# Recognition of IscR by an antibody Fv

The starting design is an antibody Fv directed at the HTH-type transcriptional regulator IscR from Planctomycetia. All structures and binding effects described here come from computed models of the complex, not from measurement.

Target sequence: MIHQKTSQNAIAAMSRLAELYAVRPTCTLSSREIAESRNLPTPIVAKILTILSRAGYVTGSPGPGGGYRLAKKPSLITLKEVMILFERESESMCPFGPGWCGNQEPCPLHETIADMEKRAQKFLTKTTFAAFVKGEPSVPITGCK

Starting design: VH: QVQLQESGPGLVKPSETLSLTCTVSGFSVSDYLLHWVRQAPGKGLEWLGVIIYRGDRLYNTPFTSRLTISVDTSKNQFSLKLSSVTAADTAVYYCARNYGPYFDHWGQGTLVTVSS VL: EIVLTQSPDFQSVTPKEKVTITCRASQSVDFSLHWYQQKPDQSPKLLIKHVSELESGIPSRFSGSGSGTDFTLTINSLEAEDAATYYCQQYLQLRWTFGQGTKLEIK

Backbone model:
């Protein structure tokens, strides 16, 4: 399960770049253009894109005249790869809080919650950004050379 | 200028925990993905793992049960702990920073010998 | 897991000759394949990035080619200072892996 807002925003930004790759793989989009397409603040997307660039998922530069594109094919980038840049996969998150599960006694729902987390982890590991390139872009891609 | 420097004991006894620190300058440990790589004498390079500030840790499969990588932002350092060492863990240990898909800066390396 | 297999493991070479080192990936790495040179008692040094892009300061006698699973590092006119161990390296899915290395020695 993707818990952090930053991870969700990063996947949203990456999905836009996957749409770009499918239509015009050599073109770039600015952080503003990406942010506007996903109704996100530009500064948040710019920070996310810097982290993604340092991790090797996007190429490009910030600032005037800069732009970003995917550094590899969308089919080579999993959702999990992007998620783990922004949140820790450390422990099963108990929906009832740490007071109950923290007693070292499993709660009655422990096995069901662990199974849901396991299935979520399989989904994140198996799903790539190619999932976002199977149709028309969600928002038109314009202004790109 | 970007620099990375390994430090720690050069000799560790079998079954004990190998512990190393990488001190960095010219950038913040909170801004980059940071790695440990090792090289046994006469052998090739072996990637051990990576730590992402505020993100996850990812360890090479043979080391997932013995390896811990952690960060101390106040000292601009990150560290390695490898438990239950054997003679097979004797190696030069490097800390490194990546630039996109490749490593752009390496420490000079420190030899750790596991011997009784 | 992606395995990189280099060939040969070791080669004794004569100055001024052409040397070719291969790297084979167990699955496609697209163009995310990079080459390093390591001289004795030194840290690795980046030679070639993205299959064929020479790093700044690297002599033009070095070149790289390939795509997908099969890659080649070529030294067109070997010099004595090129005696070193060479590694290919890939990066996919937050995994950095190296080939086992190819050691070049001067005859």
């Amino acid at each position: 399960m993707i818990h952090q807002k930053t991870s969700q925003n990063a996947i949203a930004a990456m999905s836009r770049l996957a749409e770009l790759y499918a239509v015009r793989p050599t073109c770039t989009l600015s952080s503003r253009e990406i942010a506007e397409s996903r109704n996100l603040p530009t500064p948040i997307v710019a920070k996310i894109l810097t982290i993604l660039s340092r991790a090797g998922y996007v190429t490009g530069s910030p600032g005037p005249g800069g732009g970003y594109r995917l550094a590899k094919k969308p089919s080579l980038i999993t959702l999990k790869e992007v998620m783990i840049l922004f949140e820790r996969e450390s422990e099963s998150m108990c929906p009832f809080g740490p007071g109950w599960c923290g007693n070292q006694e499993p709660c009655p729902l422990h096995e069901t919650i662990a199974d849901m987390e396991k299935r979520a982890q399989k989904f994140l590991t198996k799903t790539t950004f190619a999932a976002f390139v199977k149709g028309e872009p969600s928002v038109p891609i314009t202004g790109c050379k | 200028q970007v620099q990375l420097q390994e430090s720690g004991p050069g000799l560790v006894k079998p079954s004990e925990t190998l512990s190393l620190t990488c001190t960095v300058s010219g950038f913040s440990v909170s801004d980059y993905l940071l790695h440990w790589v090792r090289q046994a004498p006469g052998k090739g390079l072996e990637w051990l793992g990576v730590i992402i500030y505020r993100g996850d840790r990812l360890y090479n499969t043979p080391f997932t049960s013995r390896l811990t990588i952690s960060v101390d932002t106040s000292k601009n350092q990150f560290s390695l702990k490898l438990s239950s060492v054997t003679a097979a863990d004797t190696a030069v240990y490097y800390c490194a920073r990546n630039y996109g898909p490749y490593f752009d800066h390496w420490g000079q390396g420190t030899l750790v010998t596991v011997s009784s | 897991e992606i395995v990189l297999t280099q060939s040969p493991d070791f080669q004794s070479v004569t100055p001024k000759e052409k040397v070719t080192i291969t790297c084979r990936a167990s699955q496609s790495v697209d163009f995310s394949l990079h080459w390093y040179q390591q001289k004795p008692d030194q840290s690795p040094k980046l030679l070639i990035k993205h299959v064929s892009e020479l790093e700044s300061g690297i002599p033009s006698r070095f070149s790289g080619s390939g795509s997908g699973t099969d890659f080649t590092l070529t030294i067109n006119s070997l010099e004595a200072e090129d005696a070193a161990t060479y590694y290919c390296q890939q990066y996919l899915q937050l995994r950095w892996t190296f080939g086992q290395g190819t050691k070049l020695e001067i005859k």

Binder residues are marked HC (heavy chain) or LC (light chain), and numbering is sequential along each chain.

In the starting model, the first and third HC loops gather around target R54 and A55, at the end of a helix. HC Y32 lies against target R54, while HC D31, N98 and G100 form hydrogen bonds with it. The second HC loop meets the target between I84 and E89. The third LC loop spans target A55 to Y57, K72, L76 and the helical face bearing E81, I84 and L85. This design is the first running best.

Candidate 1. In HC R57A + LC Q93N, one replacement removes an arginine close to target R88. The other shortens a glutamine that rests on target E81 and hydrogen-bonds to it through its own backbone. The sequence containing both is predicted to bind far more loosely. No reliable pose emerges, and the pair alone cannot show which replacement is responsible.

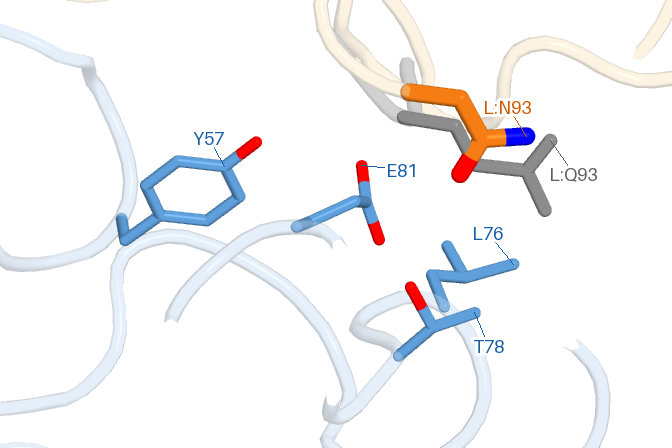
LC Q93N near target Y57, L76, T78 and E81, with the old side chain gray, the new one orange and target residues blue. Throughout, dashed lines are the polar contacts of just the one model drawn; a bond that most other predictions lack is treated as absent in the text.

Candidate 2. HC R57S changes only the arginine near target R88. When it is introduced into the running best, predicted binding declines sharply, and the complex cannot be modelled with confidence. Separating two positive charges would ordinarily help, so the contacts do not explain the loss.

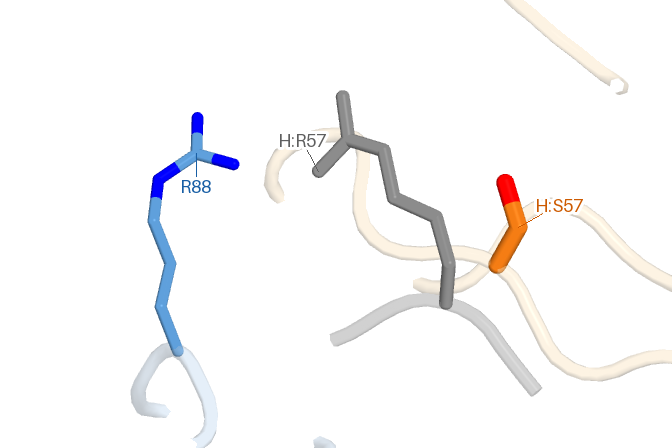
HC R57S beside target R88.

Candidate 3. HC N98D replaces an asparagine that hydrogen-bonds to the backbone of target R54. The computed interface is far worse than that of the running best, with no dependable pose. Aspartate has nearly the same shape but lacks the amide hydrogens, which suggests that this position needs a hydrogen-bond donor or tolerates charge poorly.

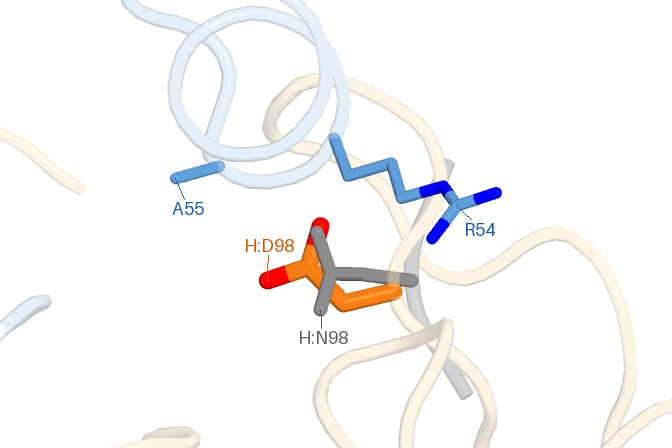
HC N98D laid onto the running best's pose, with target R54 and A55.

Candidate 4. LC Q93D puts an acid in place of the glutamine resting on target E81. Applied to this design, it is predicted to yield a much looser binder. Its contacts are uncertain. Repulsion from target E81 is plausible, although lost reach may also matter, since both replacements tried here shorten the side chain.

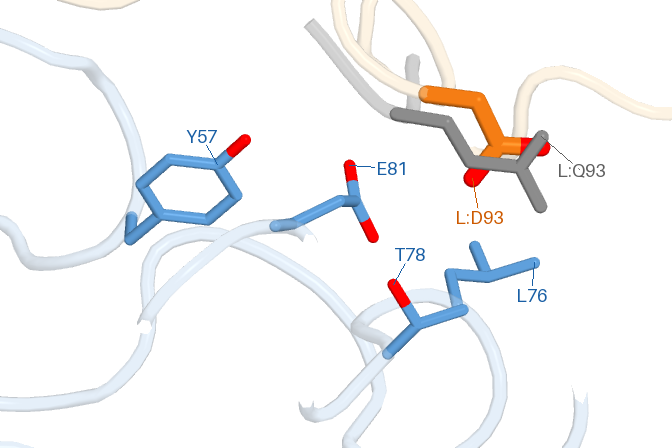
LC Q93D with target Y57, L76, T78 and E81.

Candidate 5. HC R54E + LC Y91F reverses the charge of an arginine that grazes target F86, E87 and R88, and removes a tyrosine's hydroxyl. That tyrosine lies against target A55 and G56, with hydrogen bonds from its side chain to the A55 backbone and from its own backbone to target K72. Together the replacements give a predicted affinity that is severely compromised. No pose can be trusted. A new acid near target E87 could be unfavorable, but this candidate does not separate the two effects.

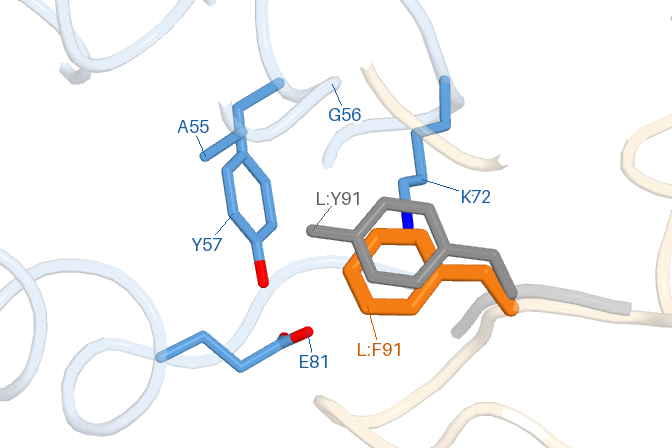
LC Y91F laid onto the running best's pose, with target A55, G56, Y57, K72 and E81.

Candidate 6. HC G55Q adds a side chain to a glycine that skirts target I84 to R88. For this variant, the expected strength of binding shrinks greatly, and the binder finds no convincing placement. The loop may need a backbone shape that favors glycine, or there may be too little room for glutamine.

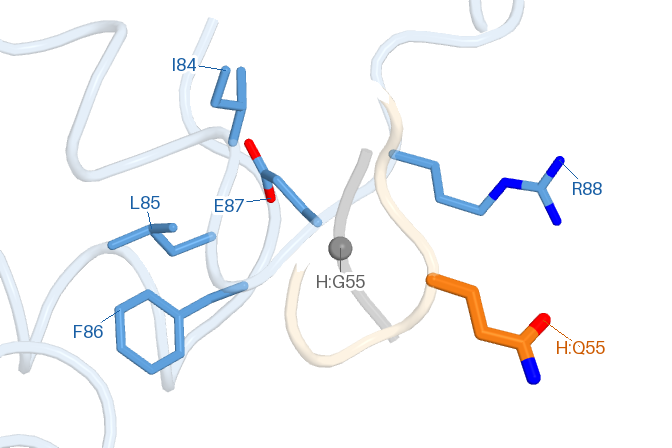
HC G55Q laid onto the running best's pose, with target I84 to R88.

Candidate 7. HC Y53D + HC N98D places acids at a tyrosine in slight contact with target L85 and at the asparagine bonded to the target R54 backbone. The sequence containing them is predicted to bind far more loosely, again without a reliable pose. HC N98D causes a large loss alone, so nothing firm follows about HC Y53D. The starting design remains the running best.

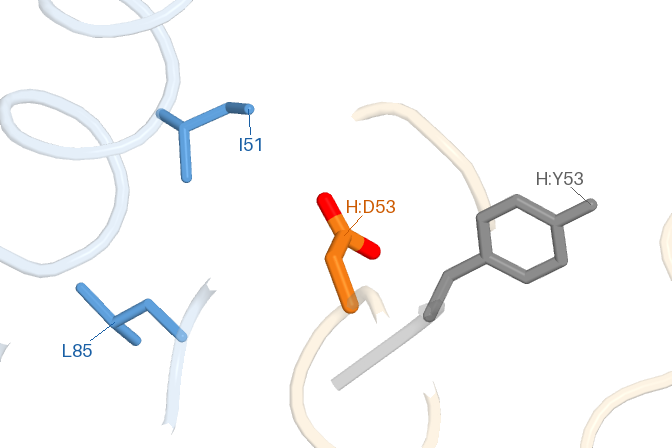
HC Y53D laid onto the running best's pose, with target I51 and L85.

Candidate 8. LC Y91F, now alone, removes the hydroxyl bonded to the backbone of target A55. When it is introduced, predicted binding improves, and this variant becomes the running best. The phenylalanine lies against target G56 and Y57 and keeps the backbone hydrogen bond to target K72. Elsewhere, HC Y53 gains a hydrogen bond to the target I51 backbone, while LC L94 loses its packing against target I84 and L85. Without its hydroxyl, the ring probably settles better against target Y57. The result also implicates HC R54E, alone or in combination, in the loss with candidate 5.

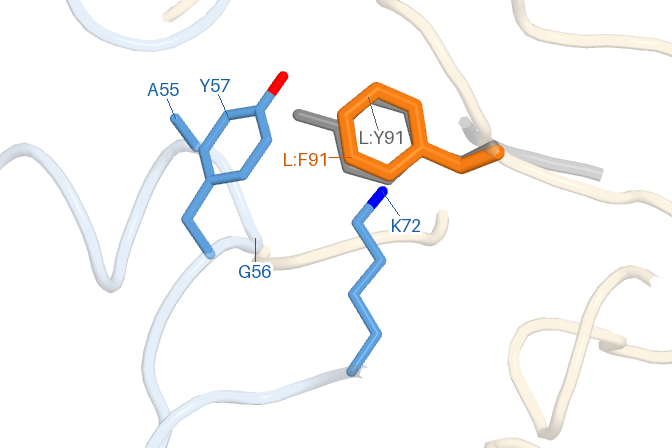
LC Y91F with target A55, G56, Y57 and K72.

Candidate 9. HC N98Q lengthens, by one methylene, the amide side chain bonded to the target R54 backbone. The computed interface is better than that of the running best, and the replacement is carried forward. Glutamine bonds to the backbone of target A55 instead. HC L33 gains contact with target A55 and LC L94 with target I84, while LC F91 leaves target G56 and LC Q93 loses its backbone bond to target E81. The longer amide seems to reach the end of the helix with more favorable geometry.

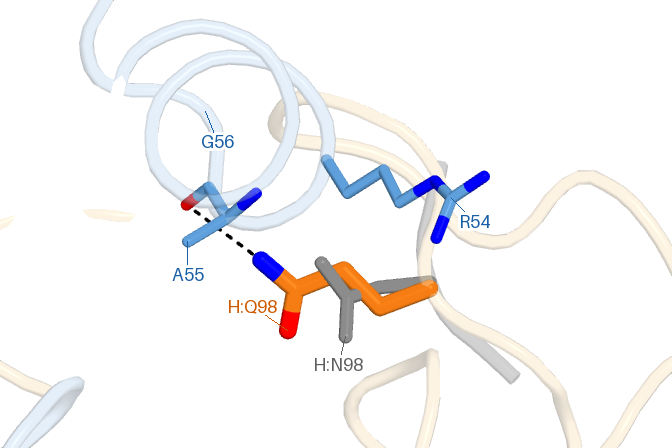
HC N98Q with target R54, A55 and G56.

Candidate 10. HC G100S alters a glycine that shares a backbone-to-backbone hydrogen bond with target R54. Applied to the running best, it is predicted to yield a looser binder. That bond survives, but contacts shift in the second HC loop: HC D56 and R57 engage target I84 and R88 respectively, while HC I52 loses target I84 and HC Y53 loses target I51. Even a small side chain here may change how the whole binder sits.

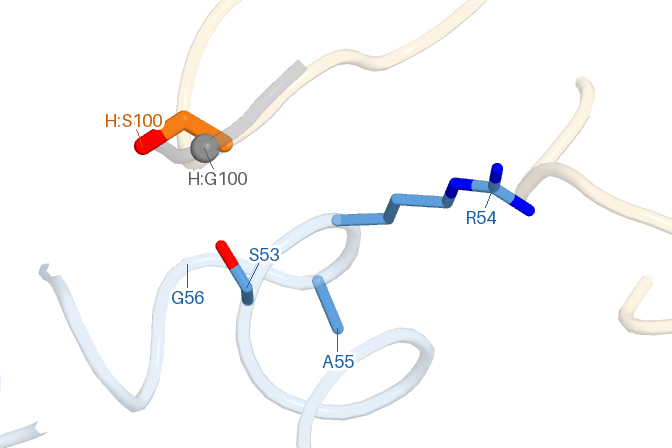
HC G100S with target S53, R54, A55 and G56.

Candidate 11. HC L58I + HC Y99D changes a leucine that just reaches target I84 and a tyrosine that lies against target R54. Introduced together, they give an improved predicted affinity, and both enter the running best. HC I58 remains marginal to the interface, and HC D99 only brushes target R54. HC Y53 loses its hydrogen bond to target I51, and HC D56 its packing against target R88. Attraction between the new acid and target R54 might contribute, but no salt bridge appears, and neither replacement can be credited separately.

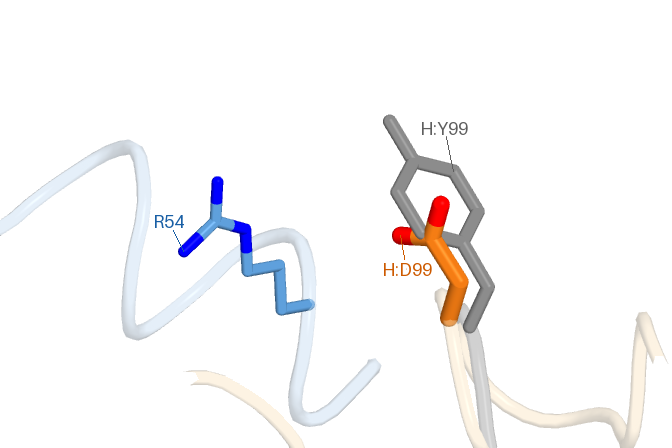
HC Y99D beside target R54.

Candidate 12. LC D30Y puts an aromatic ring in place of an aspartate resting against target K73. For this variant, the predicted strength of binding shrinks greatly. The tyrosine keeps that contact and adds one with target L76, so broader contact is not enough. A small acid probably suits the neighborhood of target K72 and K73 better than a bulky neutral ring.

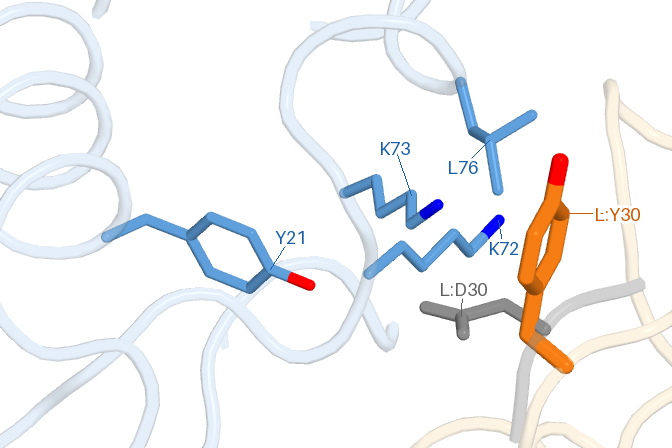
LC D30Y with target Y21, K72, K73 and L76.

Candidate 13. LC F91A removes the ring that lies against target Y57, at a position whose backbone bonds to target K72. The sequence containing it is predicted to bind far more loosely. Alanine retains only a glancing contact with target K72. LC D30 also loses target K73, and LC L94 loses target E81 and I84. New hydrogen bonds, from HC Y53 to target I51 and from LC L92 to target K72, do not compensate. Nonpolar bulk here appears to help seat the neighboring LC residues.

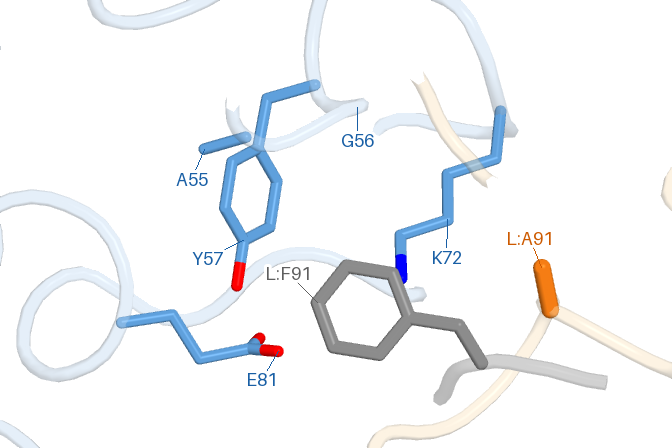
LC F91A with target A55, G56, Y57, K72 and E81.

Candidate 14. LC F91M exchanges the same ring beside target Y57 for a flexible, sulfur-containing side chain. When it is introduced, predicted binding holds about steady, and the running best keeps phenylalanine. Methionine preserves both the packing against target Y57 and the backbone bond to target K72, and HC Y53 regains its bond to target I51. Taken with tyrosine and alanine, this suggests that the position favors a large nonpolar side chain, aromatic or not.

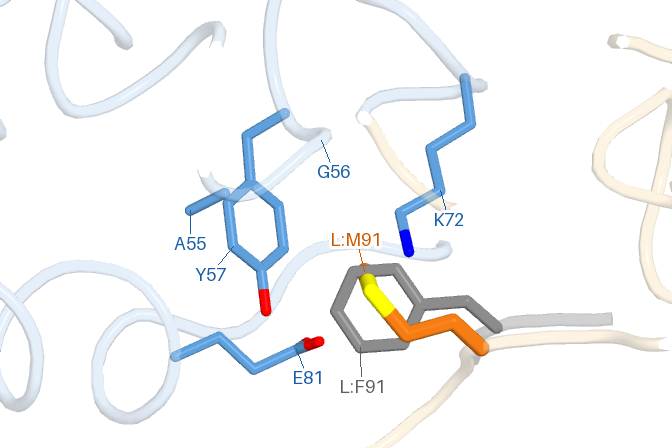
LC F91M with target A55, G56, Y57, K72 and E81.

Candidate 15. HC Y32R replaces the tyrosine lying against target R54. The computed interface is worse than that of the running best. The new arginine still contacts target R54 but brings a like charge close to it. An aromatic ring is a good partner for a guanidinium group, and trading it for repulsion probably accounts for the decline.

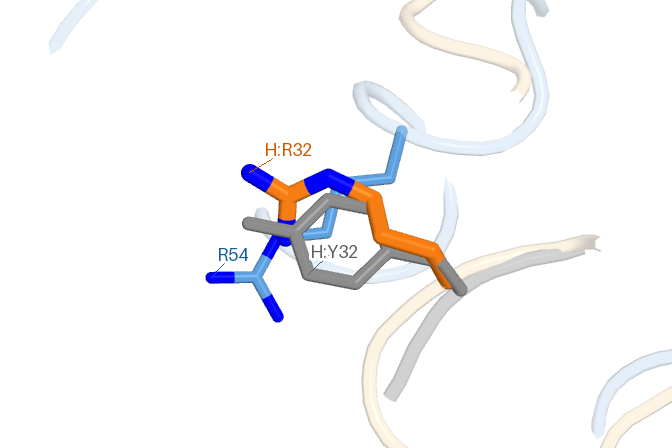
HC Y32R beside target R54.

Candidate 16. HC Q98A removes the amide bonded to the backbone of target A55. Applied to the running best, it is predicted to yield a much looser binder, with no dependable pose. Alanine, like aspartate, has no side-chain donor, whereas asparagine and glutamine do. A hydrogen bond to the end of the target helix is therefore likely to be this position's main contribution.

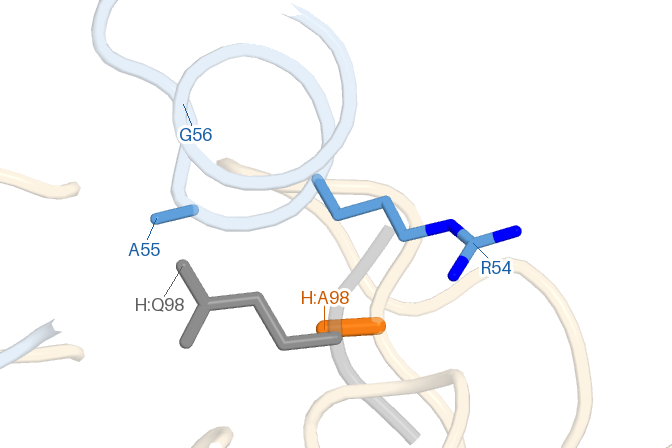
HC Q98A with target R54, A55 and G56.

The best design overall is candidate 11, which carries HC L58I + HC N98Q + HC Y99D + LC Y91F. It is predicted to bind far better than the starting design, and its interface is modelled with confidence.

Final design: VH: QVQLQESGPGLVKPSETLSLTCTVSGFSVSDYLLHWVRQAPGKGLEWLGVIIYRGDRIYNTPFTSRLTISVDTSKNQFSLKLSSVTAADTAVYYCARQDGPYFDHWGQGTLVTVSS VL: EIVLTQSPDFQSVTPKEKVTITCRASQSVDFSLHWYQQKPDQSPKLLIKHVSELESGIPSRFSGSGSGTDFTLTINSLEAEDAATYYCQQFLQLRWTFGQGTKLEIK

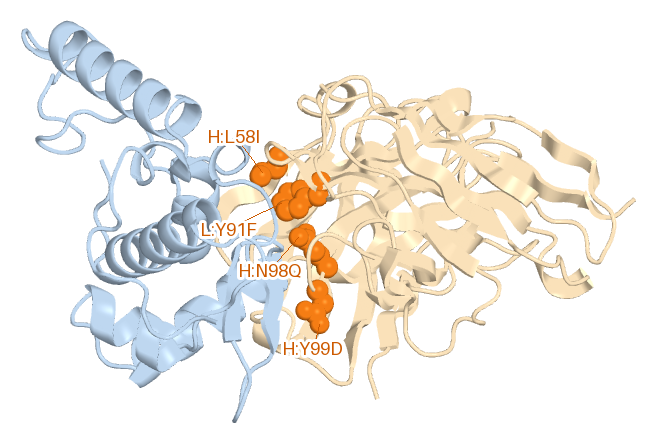
The whole final complex, with the target pale blue, the binder pale orange and the side chains that differ from the start as orange spheres.

The predictions favor a binder that grips the helix end at target R54 and A55. This calls for a neutral donor at HC 98, preferably glutamine, together with glycine at HC 100, tyrosine at HC 32 and a backbone hydrogen bond from HC D31. Beside target Y57, they favor phenylalanine or methionine at LC 91, and near target K73, aspartate at LC 30. HC I52, HC Y53, LC L92 and LC L94 cover the nonpolar surface of target I51, L76, I84 and L85, although none is tested alone. HC I58 and D99 are supported only as a pair.

The predictions argue against losing the amide at HC 98, shrinking LC 91 to alanine, placing a positive charge against target R54, or putting a large ring at LC 30. They also favor leaving HC G55, HC R57 and LC Q93 in place, and probably avoiding an acid at HC 54, even though these positions make little favorable contact in the final model.